# Side-chain swaps in an antibody Fv against cold shock protein ScoF

The target is bacterial cold shock protein ScoF: MAEGTIKRLTDKGFGFIDTGTDKDMFFHMSNLEGVRYEELHEGQRVSYTPGEGPKGPRAENVKPV

The starting Fv, with heavy (HC) and light (LC) chains each numbered sequentially: VH: QVQLQQSGPRLVRPSQTLSLTCAISGDSNFISDLDWNWIRQSPSRGLEWLGYTYAGYVHYNDYAVSVKSRITVNPDTSRNQFTLQLNSVTPEDTALYYCARDGSSSTSLYWGQGTLVTVSS VL: QSALTQPASVSGSPGQSITISCTGTSSDVRLLDLMSWYQQHPDKAPKVLLYYVNKRPSGVSSRFSGSKSGNTASLTISGLQAEDQADYHCSSRDMSIPGVFGGGTKLTVL

Modelled complex:
């Protein structure tokens, strides 16, 4: 379980989490828990599980902290 | 520590394409899980964000509305650099052009040295 | 036209505190959570002073502090020094506008 700040939300239903490292973490709205994508905002803190998708690392279990 | 080194012509004729390159070095590479930006500055417009590229889990670009029809930002991971192309330039595109990376663990920007580009006949 | 409004200039004497405002036009005040401030000396690239409203990068003096209230973010410089004379820019992001800068504020140290 990790925490980060939503750095960008796109109009395509995916975004990027600032992980505190030199690599942002991708997440898709399908991996949100307890919140709808349109309720998120840039600058919001979230918790997530680092996971693997078909194209490499992506966040799972993304939820507001 | 990331270092950004810009290169490209300083004079471009109207109607031509402005092309600039930003090379990355230091502790971080252009490993593309960060946003890589172009910004310009002029006396009449101040600082103006132009666009970015992200080439991590997805490849995604976004551009300022004012230039969206003329701009392309391309990553070149094999050369550890990214480029700006701005088509059909006019004298109003004369500006100091910066490349910039989003900061590690922040949304702040680490800026290159700047390249003054004059668009003139 | 900038969506972030800054005063064109401010001034202060050495040792004083000054505040530079940056006001957005958006009704969603959460959009300013990504507020950053940059200092720019003549002929130099901008340098980050603050990010996430009030966080200072390593190496930035604690004389620089930030806050947000409603649709306005503020940069405060305490203990004003001659070297603080520079241009100051605010910047934030919006999902529909990937990046935006304020018009800039010229700070004169008297």
């Amino acid at each position: 379980m990790a925490e980060g700040t939503i750095k960008r939300l796109t109009d395509k239903g995916f975004g990027f989490i600032d992980t505190g490292t030199d690599k942002d973490m991708f997440f898709h709205m399908s991996n949100l828990e307890g919140v709808r994508y349109e309720e998120l905002h840039e600058g919001q803190r979230v918790s997530y599980t680092p996971g693997e998708g078909p194209k490499g690392p992506r966040a799972e279990n993304v939820k507001p902290v | 520590q990331v270092q950004l080194q810009q290169s490209g012509p300083r004079l471009v004729r109207p109607s031509q394409t402005l092309s600039l390159t930003c090379a990355i070095s230091g502790d971080s590479n252009f490993i593309s899980d960060l946003d890589w930006n172009w910004i310009r500055q002029s006396p009449s417009r101040g600082l103006e964000w132009l666009g970015y590229t992200y080439a991590g889990y997805v490849h995604y670009n976004d551009y300022a509305v004012s230039v969206k029809s003329r701009i392309t930002v391309n990553p070149d991971t094999s050369r550890n650099q990214f480029t700006l192309q701005l088509n059909s330039v006019t004298p109003e595109d004369t500006a100091l052009y910066y490349c910039a990376r989003d900061g590690s663990s922040s949304t702040s920007l680490y800026w290159g040295q700047g390249t003054l580009v004059t668009v003139s006949s | 036209q900038s969506a972030l409004t800054q005063p064109a200039s401010v001034s202060g004497s050495p040792g004083q505190s000054i505040t530079i405002s940056c006001t957005g036009t958006s009704s969603d005040v959460r959009l300013l959570d990504l507020m950053s401030w940059y200092q720019q000396h003549p002929d130099k690239a901008p340098k980050v002073l603050l990010y996430y409203v009030n966080k200072r990068p390593s190496g930035v003096s604690s004389r620089f502090s930030g806050s947000k209230s409603g649709n306005t973010a503020s940069l405060t410089i305490s203990g004003l020094q001659a070297e603080d004379q520079a241009d100051y820019h605010c910047s934030s992001r919006d999902m529909s506008i990937p990046g935006v800068f304020g018009g800039g504020t010229k700070l004169t140290v008297l």

All structures and effects on binding here are computed predictions, not measurements.

## 1. HC Leu34 to Phe, LC Tyr52 to Met

With these swaps, the binder is predicted to bind far less avidly than the starting design, which remains the incumbent. Beforehand, HC Leu34 rests against target Asp22, while LC Tyr52 touches target Thr5 and hydrogen-bonds to Asp18. Methionine lacks the hydroxyl for that bond, but the variant cannot be placed reliably on the target, so the cause is uncertain.

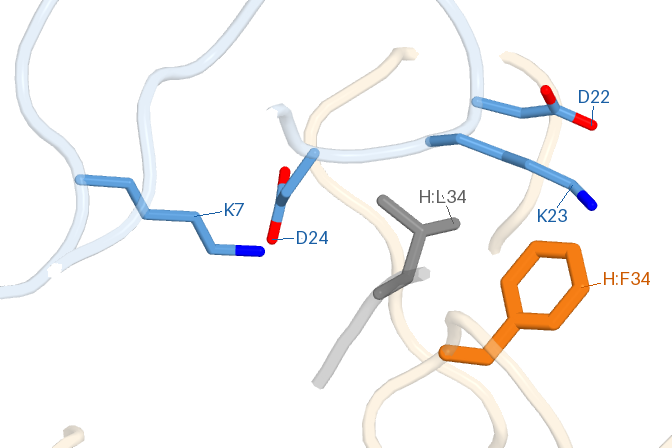
HC Leu34 to Phe, with the old side chain gray, the new one orange, and target Lys7, Asp22, Lys23 and Asp24 blue. Only one of the repeated predictions is pictured each time, with dashes for its possible hydrogen bonds; the description keeps to bonds found in a majority of the models.

## 2. HC Phe30 to Ala, HC Gly103 to Tyr, LC Met95 to Leu

Per the model, this trio probably boosts affinity greatly, and it becomes the incumbent. In CDR-H3, HC Tyr103 makes a backbone hydrogen bond to target Lys7, which glycine only grazes. HC Ala30 brushes target Lys23, where phenylalanine has no stable contact. LC Leu95 keeps target Leu9 but loses Thr10.

Elsewhere, HC Asn37 replaces HC Tyr52 as a hydrogen-bond partner of target Arg8, and new bonds reach target Asp11 and Thr21. This richer polar network may explain the gain, though no single swap can claim it.

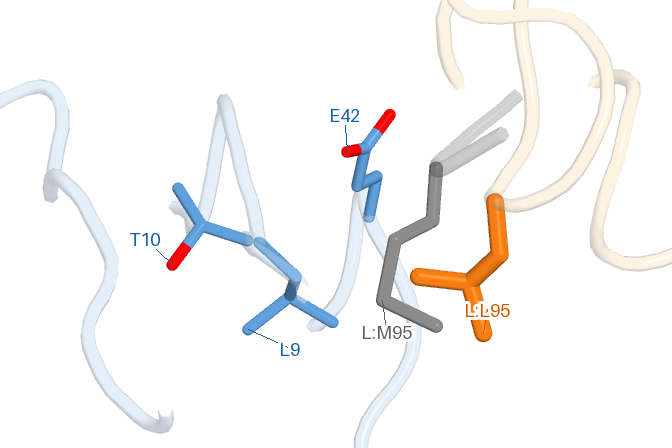
LC Met95 to Leu beside target Leu9, Thr10 and Glu42.

## 3. LC Arg30 to Gly, LC Leu34 to Tyr

The affinity prediction for this pair is a steep decline from the incumbent. In CDR-L1, LC Arg30 lies against target His41, and LC Leu34 against target Glu42 and Gly43. Glycine removes a side chain and tyrosine may crowd its site, but there is no dependable model of the new complex to check either idea.

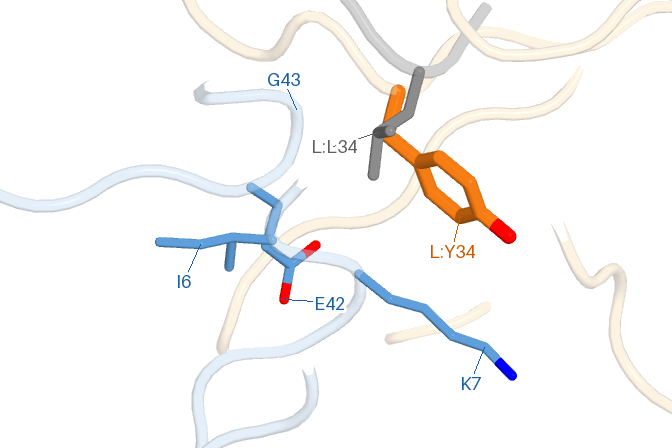
LC Leu34 to Tyr near target Ile6, Lys7, Glu42 and Gly43.

## 4. HC Tyr52 to Gln, HC Asp102 to Trp

With these swaps, the binder is expected to bind less avidly, so the incumbent stays. HC Gln52 gives up the tyrosine's packing against target Arg8. HC Trp102 only skims target Lys7, where aspartate forms a salt bridge. An aromatic face and a carboxylate are both good partners for basic side chains, so either loss could matter.

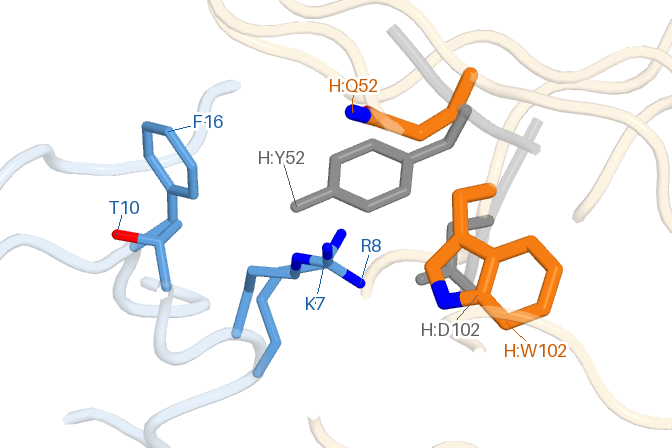
HC Tyr52 to Gln and HC Asp102 to Trp with target Lys7, Arg8, Thr10 and Phe16.

## 5. HC Tyr60 to Glu, LC Asp33 to Asn

Per the model, this variant probably lowers affinity sharply. HC Glu60 still touches target Thr10 and Phe14, and trades a hydrogen bond to Asp11 for a salt bridge with Lys12. LC Asn33 keeps the bond to target His41 but leaves Gly43. Hydrogen bonds from HC Asn37 and LC Pro98 to target Arg8 also disappear, and the new ion pair apparently cannot compensate.

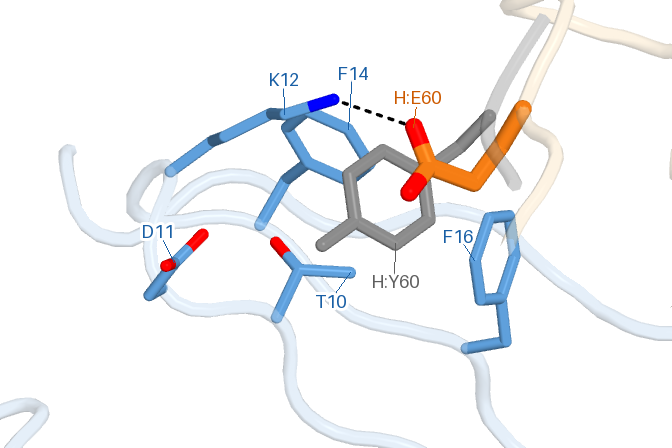
HC Tyr60 to Glu among target Thr10, Asp11, Lys12 and Phe14.

## 6. HC Tyr57 to Trp, HC Thr107 to Asn

Predicted affinity here falls far below the incumbent's. HC Tyr57, in CDR-H2, nestles against target Phe26 and the stretch from Gly53 to Arg58, hydrogen-bonding to Lys55 and Arg58. HC Thr107 merely grazes target Asp22. Tryptophan may fit the tyrosine's niche poorly, but no reliable binding geometry emerges, and neither swap is tested alone.

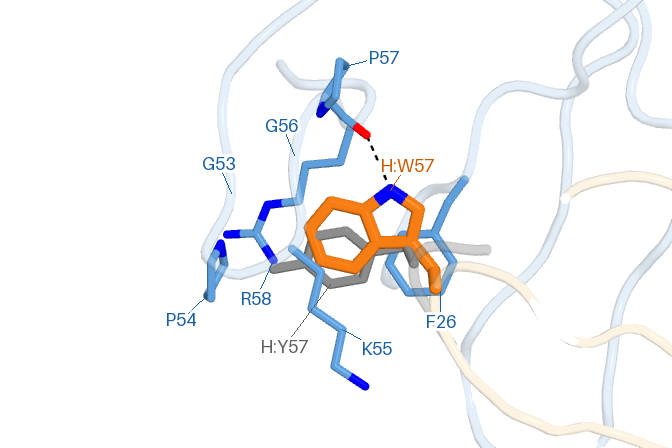
HC Tyr57 to Trp beside target Phe26 and Gly53 through Arg58.

## 7. LC Asp94 to Asn, LC Leu95 to Met

With this CDR-L3 pair, the binder is predicted to bind more avidly, and both swaps carry forward. Leucine at LC 95 reaches only target Leu9, whereas the restored methionine spans Leu9, Thr10 and Asp11 and makes a backbone hydrogen bond to Glu42. LC 94 just brushes target Glu42 either way. Broader packing could help, as could removing a negative charge near that glutamate.

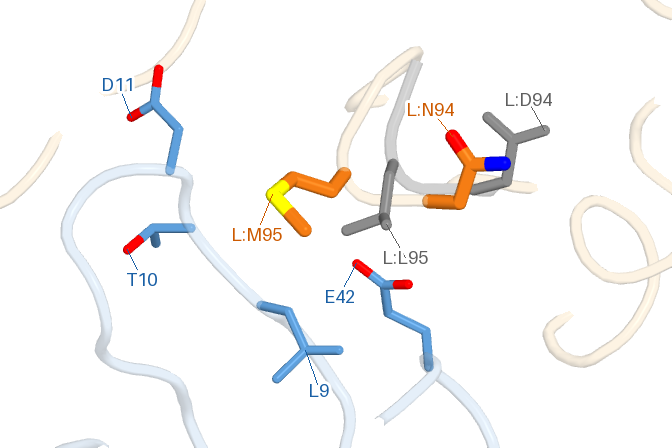
LC Leu95 to Met and LC Asp94 to Asn with target Leu9, Thr10, Asp11 and Glu42.

## 8. LC Arg30 to Gly, LC Met95 to Ser

Per the model, these swaps probably lower affinity. LC Gly30 loses the arginine's contact with target His41. LC Ser95 retains the backbone bond to target Glu42 but none of the packing along Leu9 to Asp11. Both swaps shorten side chains, so lost contact surface is the likely cost.

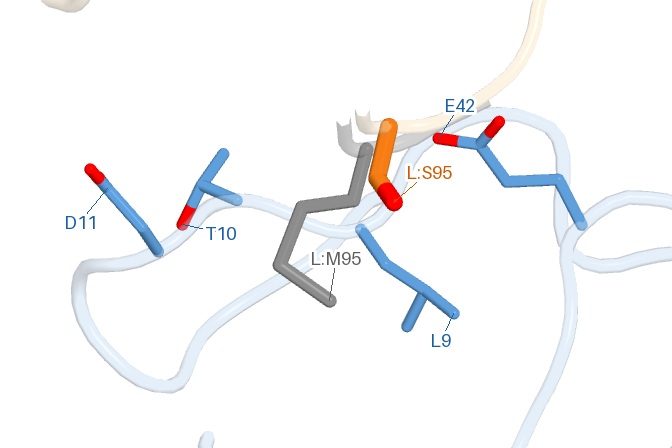
LC Met95 to Ser near target Leu9, Thr10, Asp11 and Glu42.

## 9. HC Tyr54 to Met, HC Ser105 to Lys

The computed call is a large drop in affinity from the incumbent. HC Met54 still meets target Phe16, though without an aromatic ring. HC Lys105 lies against target Gly20 and abandons serine's hydrogen bonds to Asp18. CDR-H1 also loses contacts with target Asp22 and Asp24, suggesting that the disturbance spreads beyond the swapped sites.

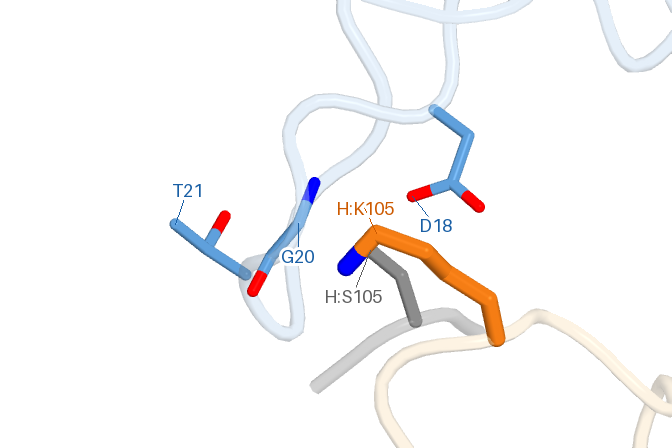
HC Ser105 to Lys beside target Asp18, Gly20 and Thr21.

## 10. HC Asn37 to Ser, LC Arg93 to Lys

With these swaps, the modelled binder may well bind far less avidly. HC Ser37 loses a marginal contact with target Arg8. LC Arg93 packs against that same arginine and hydrogen-bonds to the backbone of target Lys7, despite the like charges. Lysine instead pairs with target Glu42, while LC Met95 loses its hold on target Leu9, Thr10 and Glu42. Keeping the charge does not preserve the interactions.

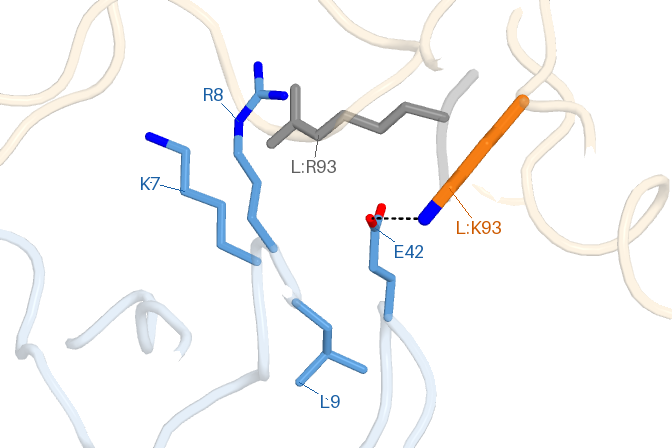
LC Arg93 to Lys with target Lys7, Arg8, Leu9 and Glu42.

## 11. HC Tyr60 to His, HC Asp102 to Ser

Per the model, this pair probably weakens binding. HC His60 preserves packing with target Thr10 and Phe14 and adds Lys12. HC Ser102 hardly reaches target Lys7, and the aspartate's salt bridge is gone. That is the more visible loss, although the smaller ring may also contribute.

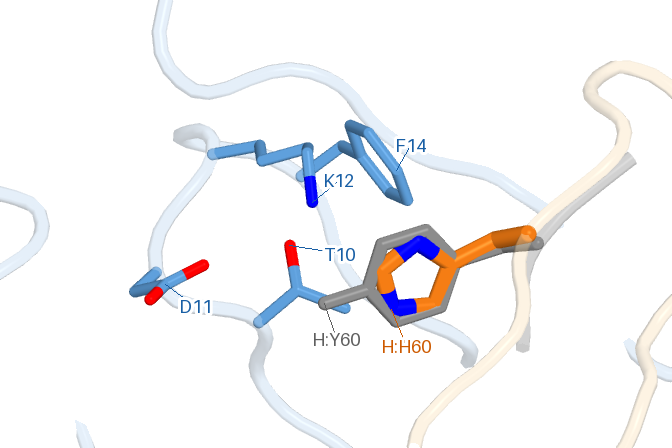
HC Tyr60 to His among target Thr10, Asp11, Lys12 and Phe14.

## 12. LC Arg30 to Gln, LC Arg93 to Glu

The affinity forecast is a steep decline from the incumbent. LC Gln30 maintains the contact with target His41. LC Glu93 turns a like-charge pairing with target Arg8 into a salt bridge, which looks attractive on paper. However, arginine's packing and its bond to the target Lys7 backbone vanish, and these may be worth more than charge complementarity.

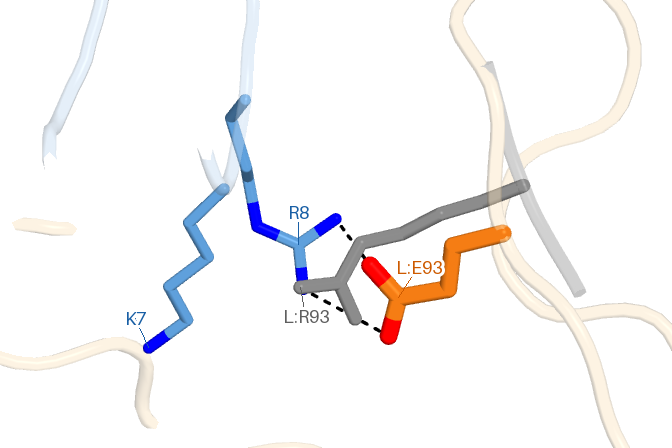
LC Arg93 to Glu beside target Lys7 and Arg8.

## 13. LC Arg93 to Asp, LC Asn94 to Asp

With both aspartates, the binder is expected to bind much less avidly. LC Asp93 bridges to target Arg8, but loses the Lys7 backbone bond and sits near the like charge of Glu42. LC 94 still only brushes that glutamate. The binder shifts on the target, and HC Asp102 loses its salt bridge to target Lys7. Adjacent acids may be unwelcome so close to target Glu42.

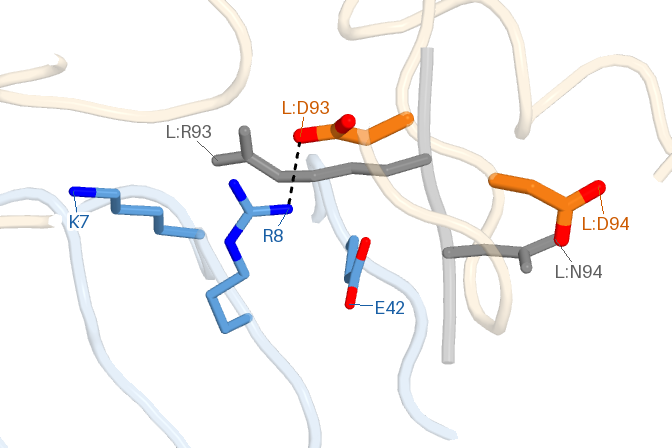
LC Arg93 to Asp and LC Asn94 to Asp with target Lys7, Arg8 and Glu42.

## 14. HC Tyr60 to Glu, LC Asn94 to Asp

Per the model, this variant probably cuts affinity heavily. HC Glu60 keeps target Thr10 and pairs with Lys12, but loses Phe14. LC Asp94, like the asparagine, scarcely touches target Glu42. Some contacts with target Lys7 and Arg8 lapse as well. Both variants with HC Glu60 fare badly, hinting that a ring suits this site better, though each carries another swap.

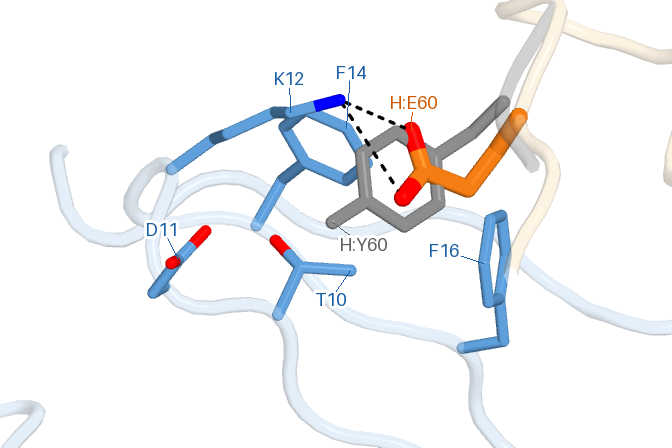
HC Tyr60 to Glu near target Thr10, Lys12, Phe14 and Phe16.

## 15. HC Asp33 to Glu, HC Ser105 to Tyr, LC Met95 to Tyr

Computed affinity declines from the incumbent. HC Glu33 keeps the backbone pairing with target Asp24 but loses the salt bridge to Lys23. HC Tyr105 exchanges hydrogen bonds to target Asp18 for packing along Gly20 to Asp22. LC Tyr95 reproduces methionine's contacts, so the lost HC polar interactions are plausible culprits.

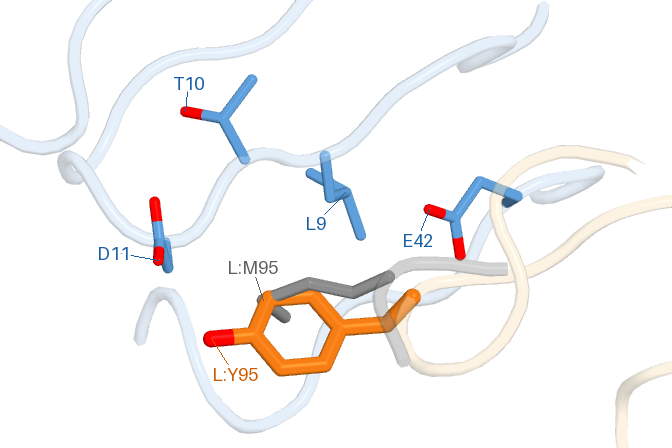
LC Met95 to Tyr beside target Leu9, Thr10, Asp11 and Glu42.

## 16. HC Asp33 to Lys, HC Leu34 to Asn

With this CDR-H1 pair, the binder is predicted to bind more avidly and becomes the incumbent. HC Lys33 forms a salt bridge with target Asp22 in place of aspartate's bridge to Lys23, and keeps the backbone pairing with Asp24. Where leucine simply leans on target Asp22, HC Asn34 hydrogen-bonds to its backbone and to target Asp24. A cation and an amide together seem well matched to this acidic loop.

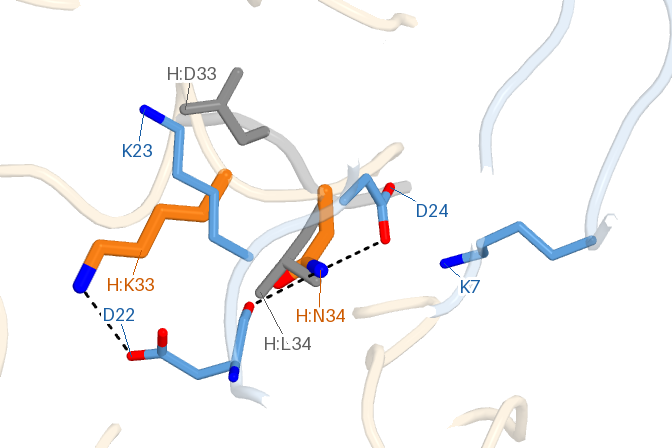
HC Asp33 to Lys and HC Leu34 to Asn with target Lys7, Asp22, Lys23 and Asp24.

## What ScoF wants from a binder

Variant 16 is the best overall: VH: QVQLQQSGPRLVRPSQTLSLTCAISGDSNAISKNDWNWIRQSPSRGLEWLGYTYAGYVHYNDYAVSVKSRITVNPDTSRNQFTLQLNSVTPEDTALYYCARDYSSSTSLYWGQGTLVTVSS VL: QSALTQPASVSGSPGQSITISCTGTSSDVRLLDLMSWYQQHPDKAPKVLLYYVNKRPSGVSSRFSGSKSGNTASLTISGLQAEDQADYHCSSRNMSIPGVFGGGTKLTVL

It differs from the start by HC Ala30, Lys33, Asn34 and Tyr103, plus LC Asn94. It is predicted to bind far better, with a confidently modelled interface.

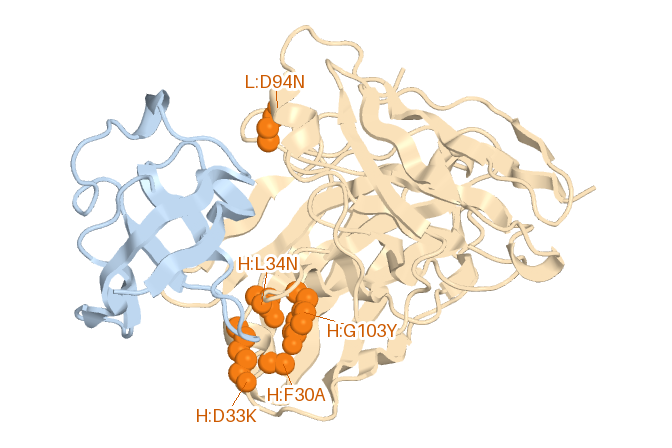
The final complex, with the target pale blue, the binder pale orange and side chains that differ from the start as orange spheres.

Because every variant combines swaps, preferences at single positions are inferences. Around target Lys7 and Arg8, the predictions favor aspartate at HC 102, tyrosine at HC 52 and arginine at LC 93, supported by HC Asp35 and Asn37. For the target's acidic stretch from Asp18 to Asp24, they favor HC Lys33 with Asn34, a small polar residue at HC 105, and LC Tyr52.

The target's exposed Phe14, Phe16 and Phe26 appear best served by tyrosines at HC 60, 54 and 57, respectively. A long, flexible methionine at LC 95 covers target Leu9 to Asp11, with neutral LC Asn94 beside it, while LC Arg30 and Leu34 cover target His41 to Gly43.

The predictions argue against larger aromatics at HC 34, HC 57 or LC 34, against removing the HC 102 acid, and against giving up the packing and hydrogen bonds of HC Tyr60 or LC Arg93 for a new salt bridge.